User: How does the starting design sit on its target, an ArsR/SmtB family metalloregulatory transcription factor?

Target: MENVKILKALAHPTRLHILSLLKSPAQSFTACNNLDKDAVGICVQEMTIVLNISQSTTSQHLSILHDAGLLTSTKIGKYTYFKRNETIIQQFADFVSKEI

Starting binder: SEDLVKQLQIIKMVWIVANQLYDVNQYLKEGKGTPEERKAAKKLKKKLAKTLKNYLLGPDSVAKFFTKKELKMLAKAAGDFSDEEIEKFLAAND

The two are predicted to dock like this:
């Protein structure tokens, strides 16, 4: 049910790149640690610098991934922080392994 | 030239991190949010401050590209630089 929405969200090289970048925080981002459950992730502005694309385009990609459940978001002050939803990503990986 | 491009990206990131530090400090001072939200904000603040310290004091420091006034502003944004750390990166600008 949500698996088709996830497939559509993954069908873009930039969105795959975003997920990969968020998996490797030491290389890509300074405040992100995907293994730390209390970490909030990175903001749109940080992702924009790393991707070297417009902030509006970055925000659109993050929204698509978030709406598909692949990212979670946390608002602290004026900034919204995004991190990987490892539970949903693992559930989708299990679906692919068993059903495809 | 690849080193210069990377240094310019880090310089941009310094200001992004400093702005996030300023914002999270204001958030915490206002006392808003649930206990869990404030805990996440404190953890975020620590990681942002550590990141800024690395950009200014680490092996590939970009401190030399900032004025002493800017370096003092950045140290204030982090809120946890020691007097020795502040003296160290201010001296590097000489």
């Amino acid at each position: 049910m949500e698996n088709v929405k996830i497939l559509k969200a993954l069908a873009h090289p930039t969105r795959l790149h975003i997920l990969s970048l968020l998996k490797s925080p030491a290389q890509s981002f300074t405040a992100c640690n995907n293994l730390d459950k209390d970490a909030v992730g990175i903001c749109v502005q940080e992702m924009t610098i790393v991707l070297n694309i417009s902030q509006s385009t970055t925000s659109q990609h993050l929204s698509i991934l978030h709406d598909a459940g692949l990212l979670t978001s946390t608002k602290i002050g004026k900034y919204t922080y995004f991190k990987r939803n490892e539970t949903i990503i693992q559930q989708f990986a299990d679906f692919v392994s068993k059903e495809i | 030239s690849e080193d210069l491009v990377k240094q310019l990206q880090i310089i941009k990131m310094v200001w992004i991190v400093a702005n996030q530090l300023y914002d999270v400090n204001q958030y915490l001072k206002e006392g808003k949010g649930t206990p869990e939200e404030r805990k996440a904000a404190k953890k975020l603040k620590k990681k942002l401050a550590k990141t800024l310290k690395n950009y200014l004091l680490g092996p590939d420091s970009v401190a030399k590209f900032f004025t002493k006034k800017e370096l003092k502003m950045l140290a204030k944004a982090a809120g946890d630089f020691s007097d020795e750390e502040i003296e160290k990166f201010l001296a590097a600008n000489d």

Advisor: Two binder helices make the contacts. Along the first, Lys12, Met13 and Ile16 gather around Ile49 on a target helix, while Gln20, Asp23 and Tyr27 meet the target's strands and connecting loop from Ile76 to Tyr81. The second rests Ala41 and Leu44 on those strands and reaches nearby target loops. All structures and binding outcomes here are computed, and none has been tested experimentally. Each step is compared with the template, the best design so far.

User: The first step is L44A. The binder's Leu44 lies against target Val40, Ile76 and Tyr81. What happens?

Advisor: Predicted affinity falls sharply, and the binder has no reliable placement. Alanine is probably too small to cover this hydrophobic patch, so leucine stays.

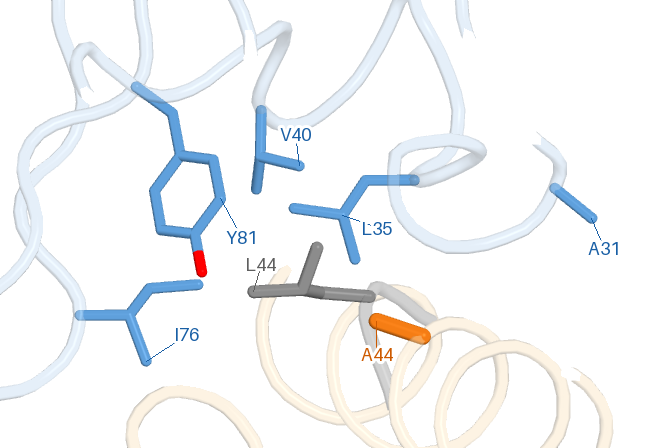
L44A beside target Val40, Ile76 and Tyr81, with the old side chain gray, the new one orange and target residues blue. Dashes in these pictures mark polar contacts in a single prediction; the discussion ignores those that don't recur across predictions.

User: What about K43L? Lys43, on the second helix, forms a salt bridge with target Asp38.

Advisor: The modelled interface is about as good as before, and the template is unchanged. Leu43 only grazes target Leu35, while binder Tyr55 gains a hydrogen bond to the backbone of target Phe29. The salt bridge seems dispensable, as pairs exposed to water often are.

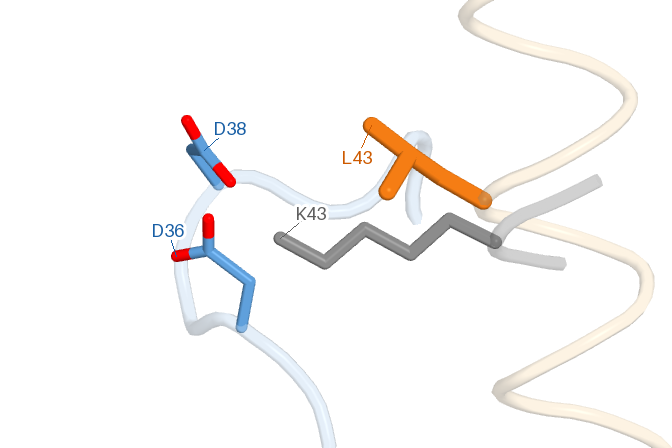
K43L with target Asp36 and Asp38.

User: Gln20 touches target Cys43 and Tyr79 and hydrogen-bonds to Tyr81. How does Q20N fare?

Advisor: It is predicted to weaken binding severely, leaving the binder's position uncertain. Asparagine keeps the amide but is one carbon shorter, so it may not reach Tyr81. Gln20 remains.

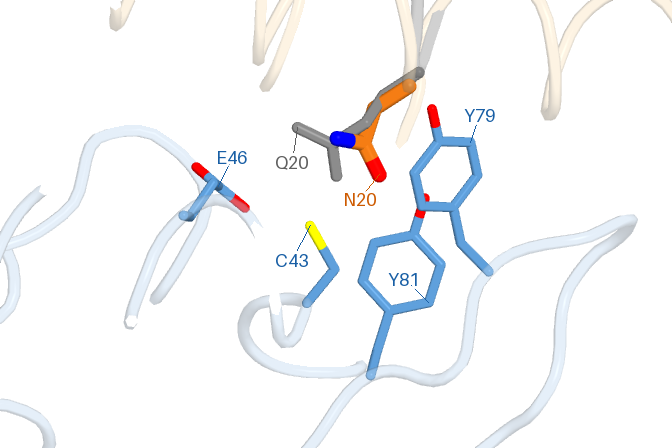
Q20N laid onto the template's pose, near target Cys43, Glu46, Tyr79 and Tyr81.

User: Next is I16V, where the first helix meets target Gln45 and Ile49.

Advisor: Predicted affinity rises, and this becomes the template. Val16 keeps both contacts. Elsewhere, binder Gln20 now also packs against target Tyr81, and binder Thr51 stops packing against target Thr30. Removing a methyl group may let the helix settle more comfortably.

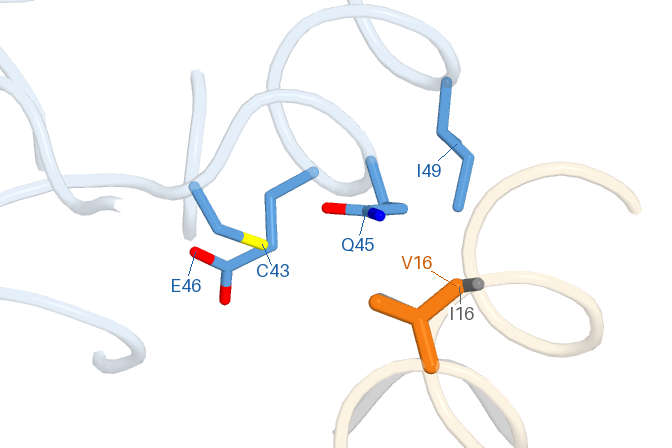
I16V with target Gln45, Glu46 and Ile49.

User: Ala41 on the second helix touches target Ile76. What does A41L do?

Advisor: The modelled interface deteriorates badly, with no dependable binding arrangement. There is probably too little room for leucine beside Ile76, and the template keeps alanine.

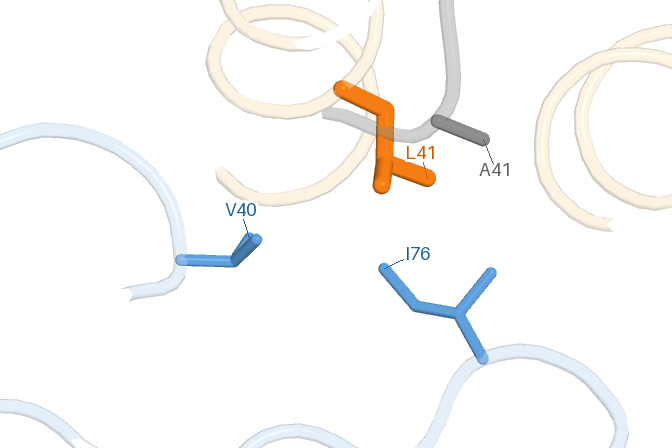
A41L near target Val40 and Ile76.

User: And D23A+L44F? Asp23 contacts target Gly77, Lys78 and Tyr79 and hydrogen-bonds to the Lys78 backbone. Leu44 covers the Val40, Ile76 and Tyr81 patch.

Advisor: Predicted affinity drops steeply, so neither is kept. No trustworthy pose emerges. Alanine cannot make the side-chain hydrogen bond, and phenylalanine may crowd the patch, but their effects cannot be separated.

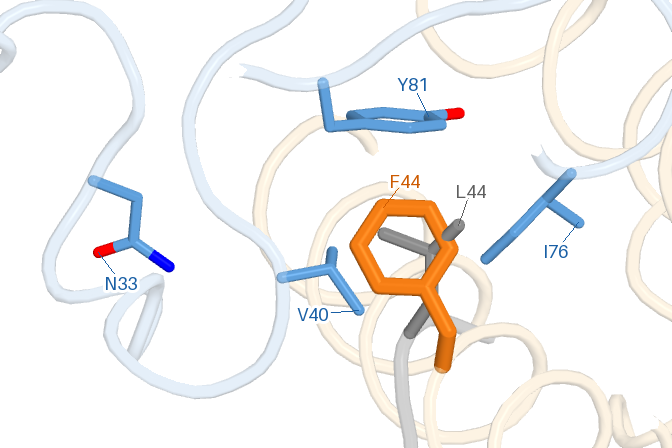
L44F among target Val40, Ile76 and Tyr81.

User: In the current template, Lys47 on the second helix leans on target Asn34. What comes of K47Y?

Advisor: This replacement is predicted to strengthen binding and joins Val16 in the template. Tyr47 rests against target Leu35 instead. An aromatic ring plausibly offers that leucine a broader nonpolar surface than a flexible lysine does.

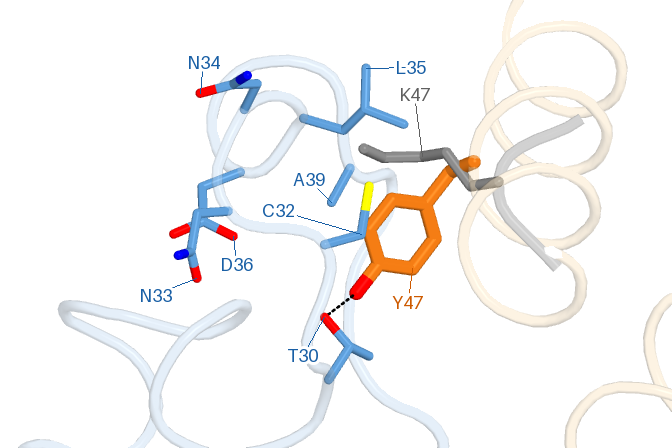
K47Y with target Asn34, Leu35 and Asp36.

User: Tyr27 on the first helix lies over target Ile76 and Gly77. How about Y27Q?

Advisor: Predicted affinity holds steady, and tyrosine stays. Gln27 hydrogen-bonds to the Gly77 backbone, and binder Gln20 gains a hydrogen bond to target Glu46. Binder Met13, Asp23 and Ala41 lose their packing on target Phe29, Gly77 and Ile76, respectively. The polar gains may offset the lost packing.

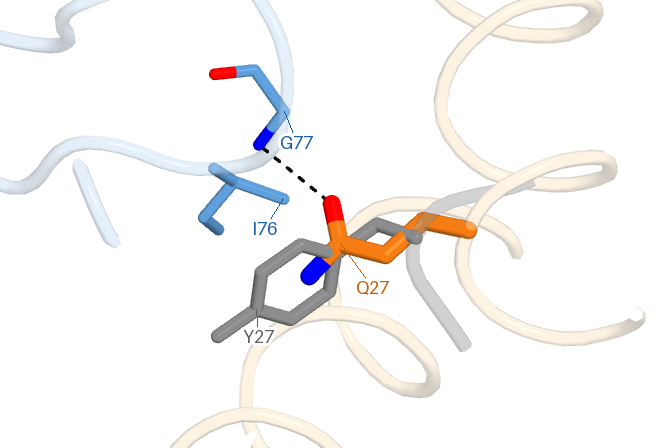
Y27Q beside target Ile76 and Gly77.

User: What of D23E+A41P? That changes the aspartate bonded to the target's Lys78 backbone and the alanine against its Ile76.

Advisor: The modelled interface comes out about level, so the template stands. Glu23 still touches Lys78 and Tyr79 but trades the backbone bond for a salt bridge with Lys78. Pro41 keeps the Ile76 contact, perhaps because it is compact. Binder Lys43 pairs with target Asp36, while binder Met13, Tyr27 and Tyr55 lose some contact. Gains and losses may cancel.

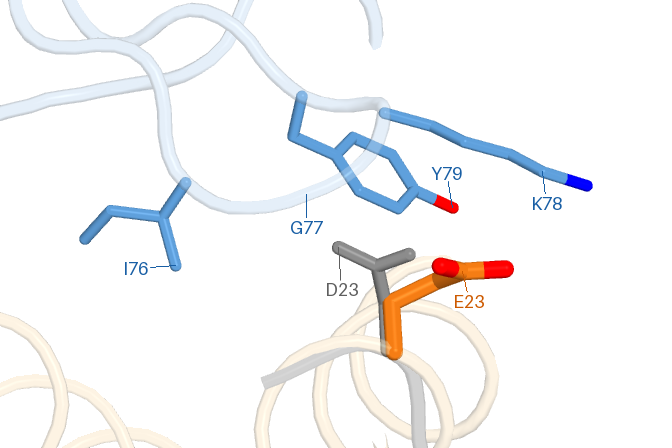
D23E with target Gly77, Lys78 and Tyr79.

User: Now Q20Y+Y47L. Gln20 sits against target Tyr79 and Tyr81, hydrogen-bonding to the latter, and Tyr47 touches target Leu35.

Advisor: Together they are predicted to weaken binding greatly, and both are dropped. The binder finds no convincing position. A bulky ring at 20 or the loss of one at 47 could be responsible.

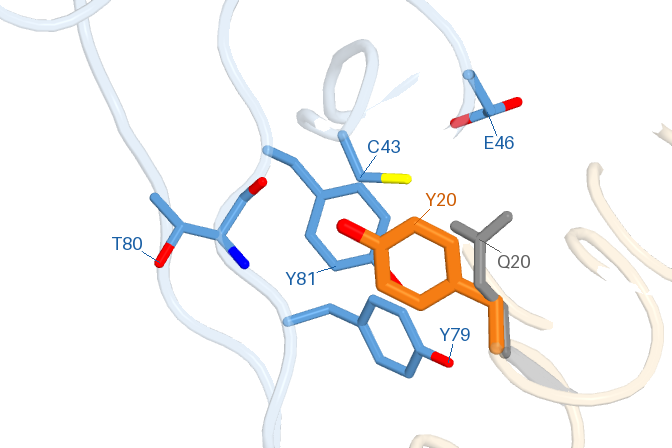
Q20Y laid onto the template's pose, near target Cys43, Tyr79 and Tyr81.

User: What does Q20Y do alone, replacing that same partner of target Tyr81?

Advisor: Predicted affinity again falls a long way, so Gln20 stays. The binder shifts, with Tyr20 touching target Cys43, Gln45 and Tyr79 and hydrogen-bonding to Gln45 instead of Tyr81. Binder Lys12, Asp23 and Tyr47 lose contact with target Ile49, Gly77 and Leu35, respectively. The ring apparently cannot fit without displacing the binder, which could by itself explain the previous step.

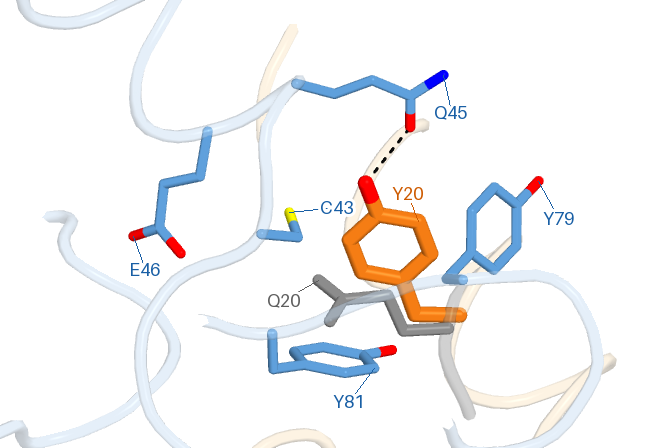
Q20Y with target Cys43, Gln45, Tyr79 and Tyr81.

User: Then A41V+Y55F? Ala41 touches target Ile76, and Tyr55 lies on target Thr30 and hydrogen-bonds to the Phe29 backbone.

Advisor: The modelled interface deteriorates, and neither carries forward. Val41 and Phe55 keep their packing partners, but the hydrogen bond goes with the hydroxyl. Binder Gln20, Tyr27 and Leu44 also lose packing on target Tyr81, Gly77 and Ile76, respectively. Branched valine may push the surfaces apart, though the missing bond could contribute.

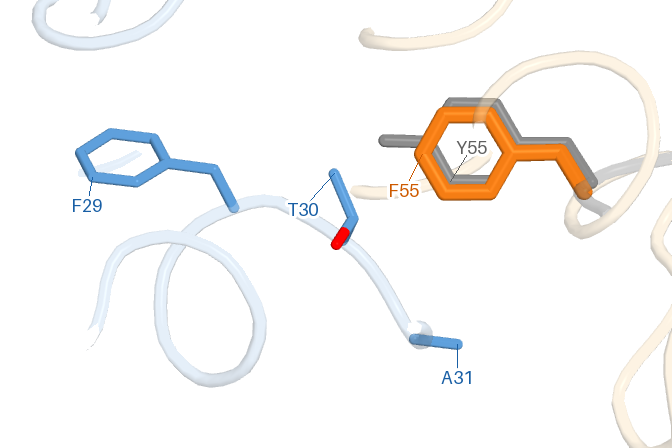
Y55F beside target Phe29, Thr30 and Ala31.

User: Binder Lys46, on the second helix, has no lasting contact with the target. What follows from K46G?

Advisor: Predicted affinity barely moves, and the template keeps lysine. Gly46 makes no steady contact either, although binder Gln20 picks up target Cys43 and Glu46, and binder Lys43 packs against target Asp38. This side chain seems to matter little to the interface.

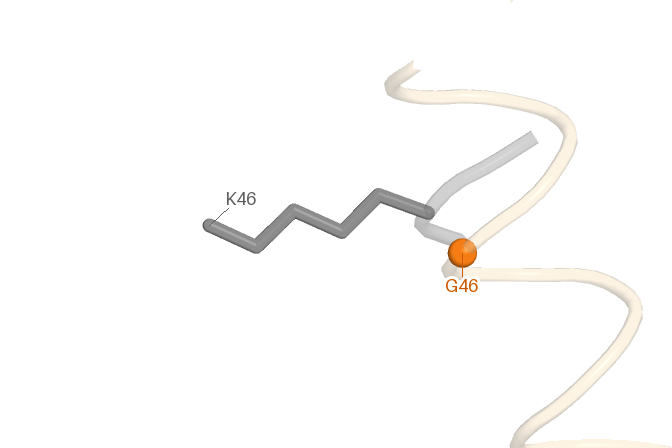
K46G, with no target residue near enough to be drawn.

User: And Q20L+K46A, which changes that lysine along with the glutamine bonded to target Tyr81?

Advisor: The pair is predicted to weaken binding drastically and is set aside. The pose becomes unreliable. Since position 46 tolerates even glycine, Leu20 is the likelier cause: it is close to glutamine in size, but its side chain cannot hydrogen-bond.

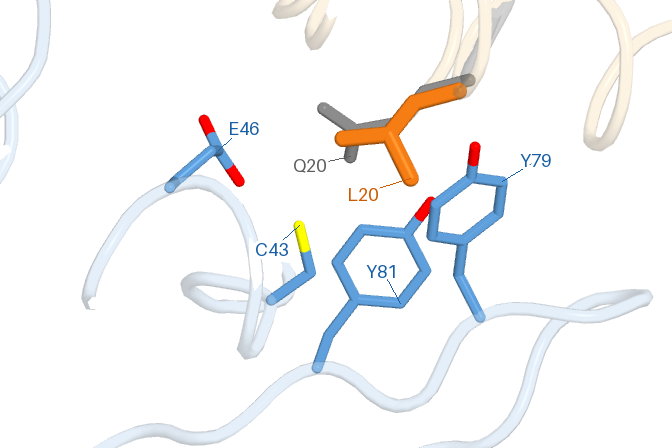
Q20L laid onto the template's pose, near target Cys43, Tyr79 and Tyr81.

User: How about D23E+Y27W? Asp23 holds the target's Lys78 backbone, and Tyr27 covers its Ile76 and Gly77.

Advisor: There is no real change in predicted affinity, and the template stays. Glu23 again swaps the backbone bond for a salt bridge with Lys78. Trp27 keeps both contacts, while binder Leu44 loses target Ile76. The larger ring appears to fit without offering a clear advantage.

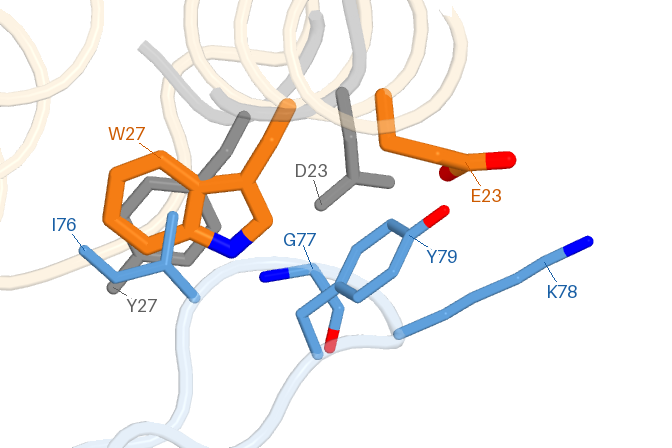
D23E+Y27W with target Ile76, Gly77, Lys78 and Tyr79.

User: What does Y27F do to that tyrosine's contact with target Ile76 and Gly77?

Advisor: The modelled interface neither improves nor deteriorates appreciably, so Tyr27 remains. Phe27 touches the same two residues, suggesting that the hydroxyl contributes little.

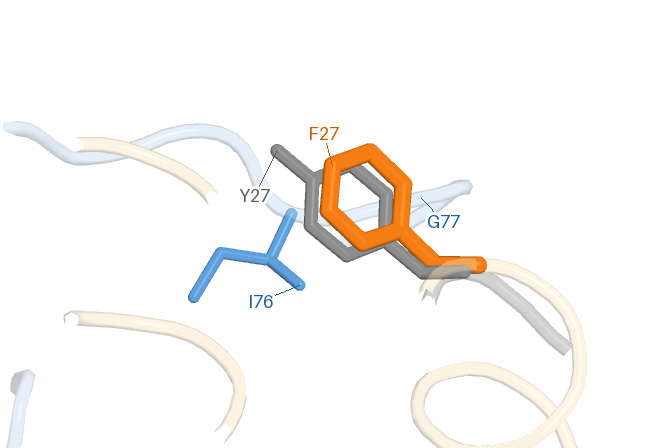
Y27F beside target Ile76 and Gly77.

User: And D23N+K43A? Asp23 contacts target Gly77 through Tyr79 and bonds to the Lys78 backbone, while Lys43 now only brushes target Asp38.

Advisor: Predicted affinity rises, and both enter the template. Asn23 hydrogen-bonds to the backbones of Ile76 and Lys78 while still packing against Gly77 and Tyr79. Ala43 has no steady contact, and binder Met13 and Tyr27 lose target Phe29 and Gly77, respectively. Unlike a charged aspartate, asparagine can donate as well as accept hydrogen bonds, which may suit this stretch of backbone. Neither replacement is tried alone, so the credit remains uncertain.

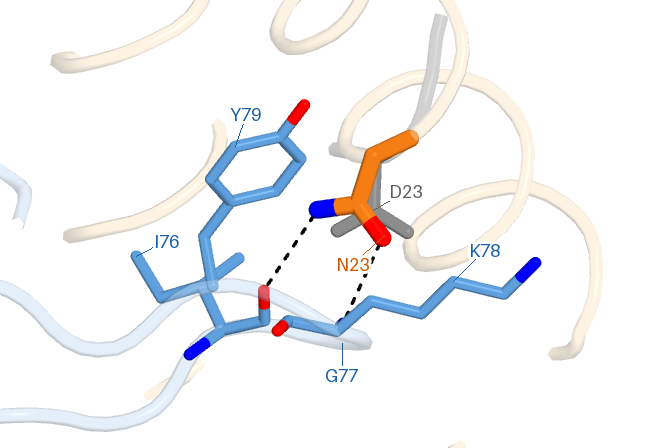
D23N with target Ile76, Gly77, Lys78 and Tyr79.

User: Which design is best overall?

Advisor: The one carrying I16V+D23N+K43A+K47Y, whose modelled interface is confidently placed and far better than the starting one.

Final binder: SEDLVKQLQIIKMVWVVANQLYNVNQYLKEGKGTPEERKAAKALKKYLAKTLKNYLLGPDSVAKFFTKKELKMLAKAAGDFSDEEIEKFLAAND

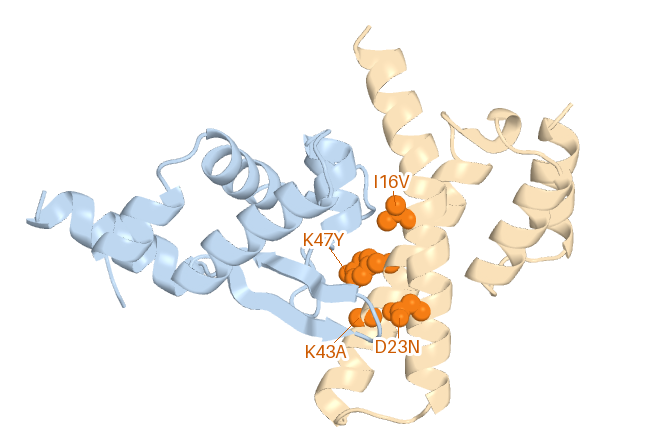
The final complex, with the target pale blue, the binder pale orange and side chains that differ from the start as orange spheres.

User: What does this target want from a binder?

Advisor: The predictions favor a close fit to its strands around Ile76, Tyr79 and Tyr81. Binder position 20 wants glutamine, apparently for both its reach and its hydrogen bond to Tyr81. Position 44 favors leucine on the hydrophobic patch, and position 41 a compact residue such as alanine. At 23, the best design has asparagine bonding to the target's backbone.

Against the target helix, valine is preferred to isoleucine at binder position 16, with Gln9, Lys12 and Met13 also surrounding target Ile49. Tyrosine is favored over lysine at 47, although its contact with target Leu35 does not persist in the final model, where binder Lys50 and Asn54 touch target Cys32. Binder positions 27, 43 and 46 are forgiving.

The predictions argue against shortening, enlarging or removing the amide side chain at 20, shrinking Leu44, or putting leucine at 41. They also give little reason to pursue salt bridges with target Asp38 or Lys78.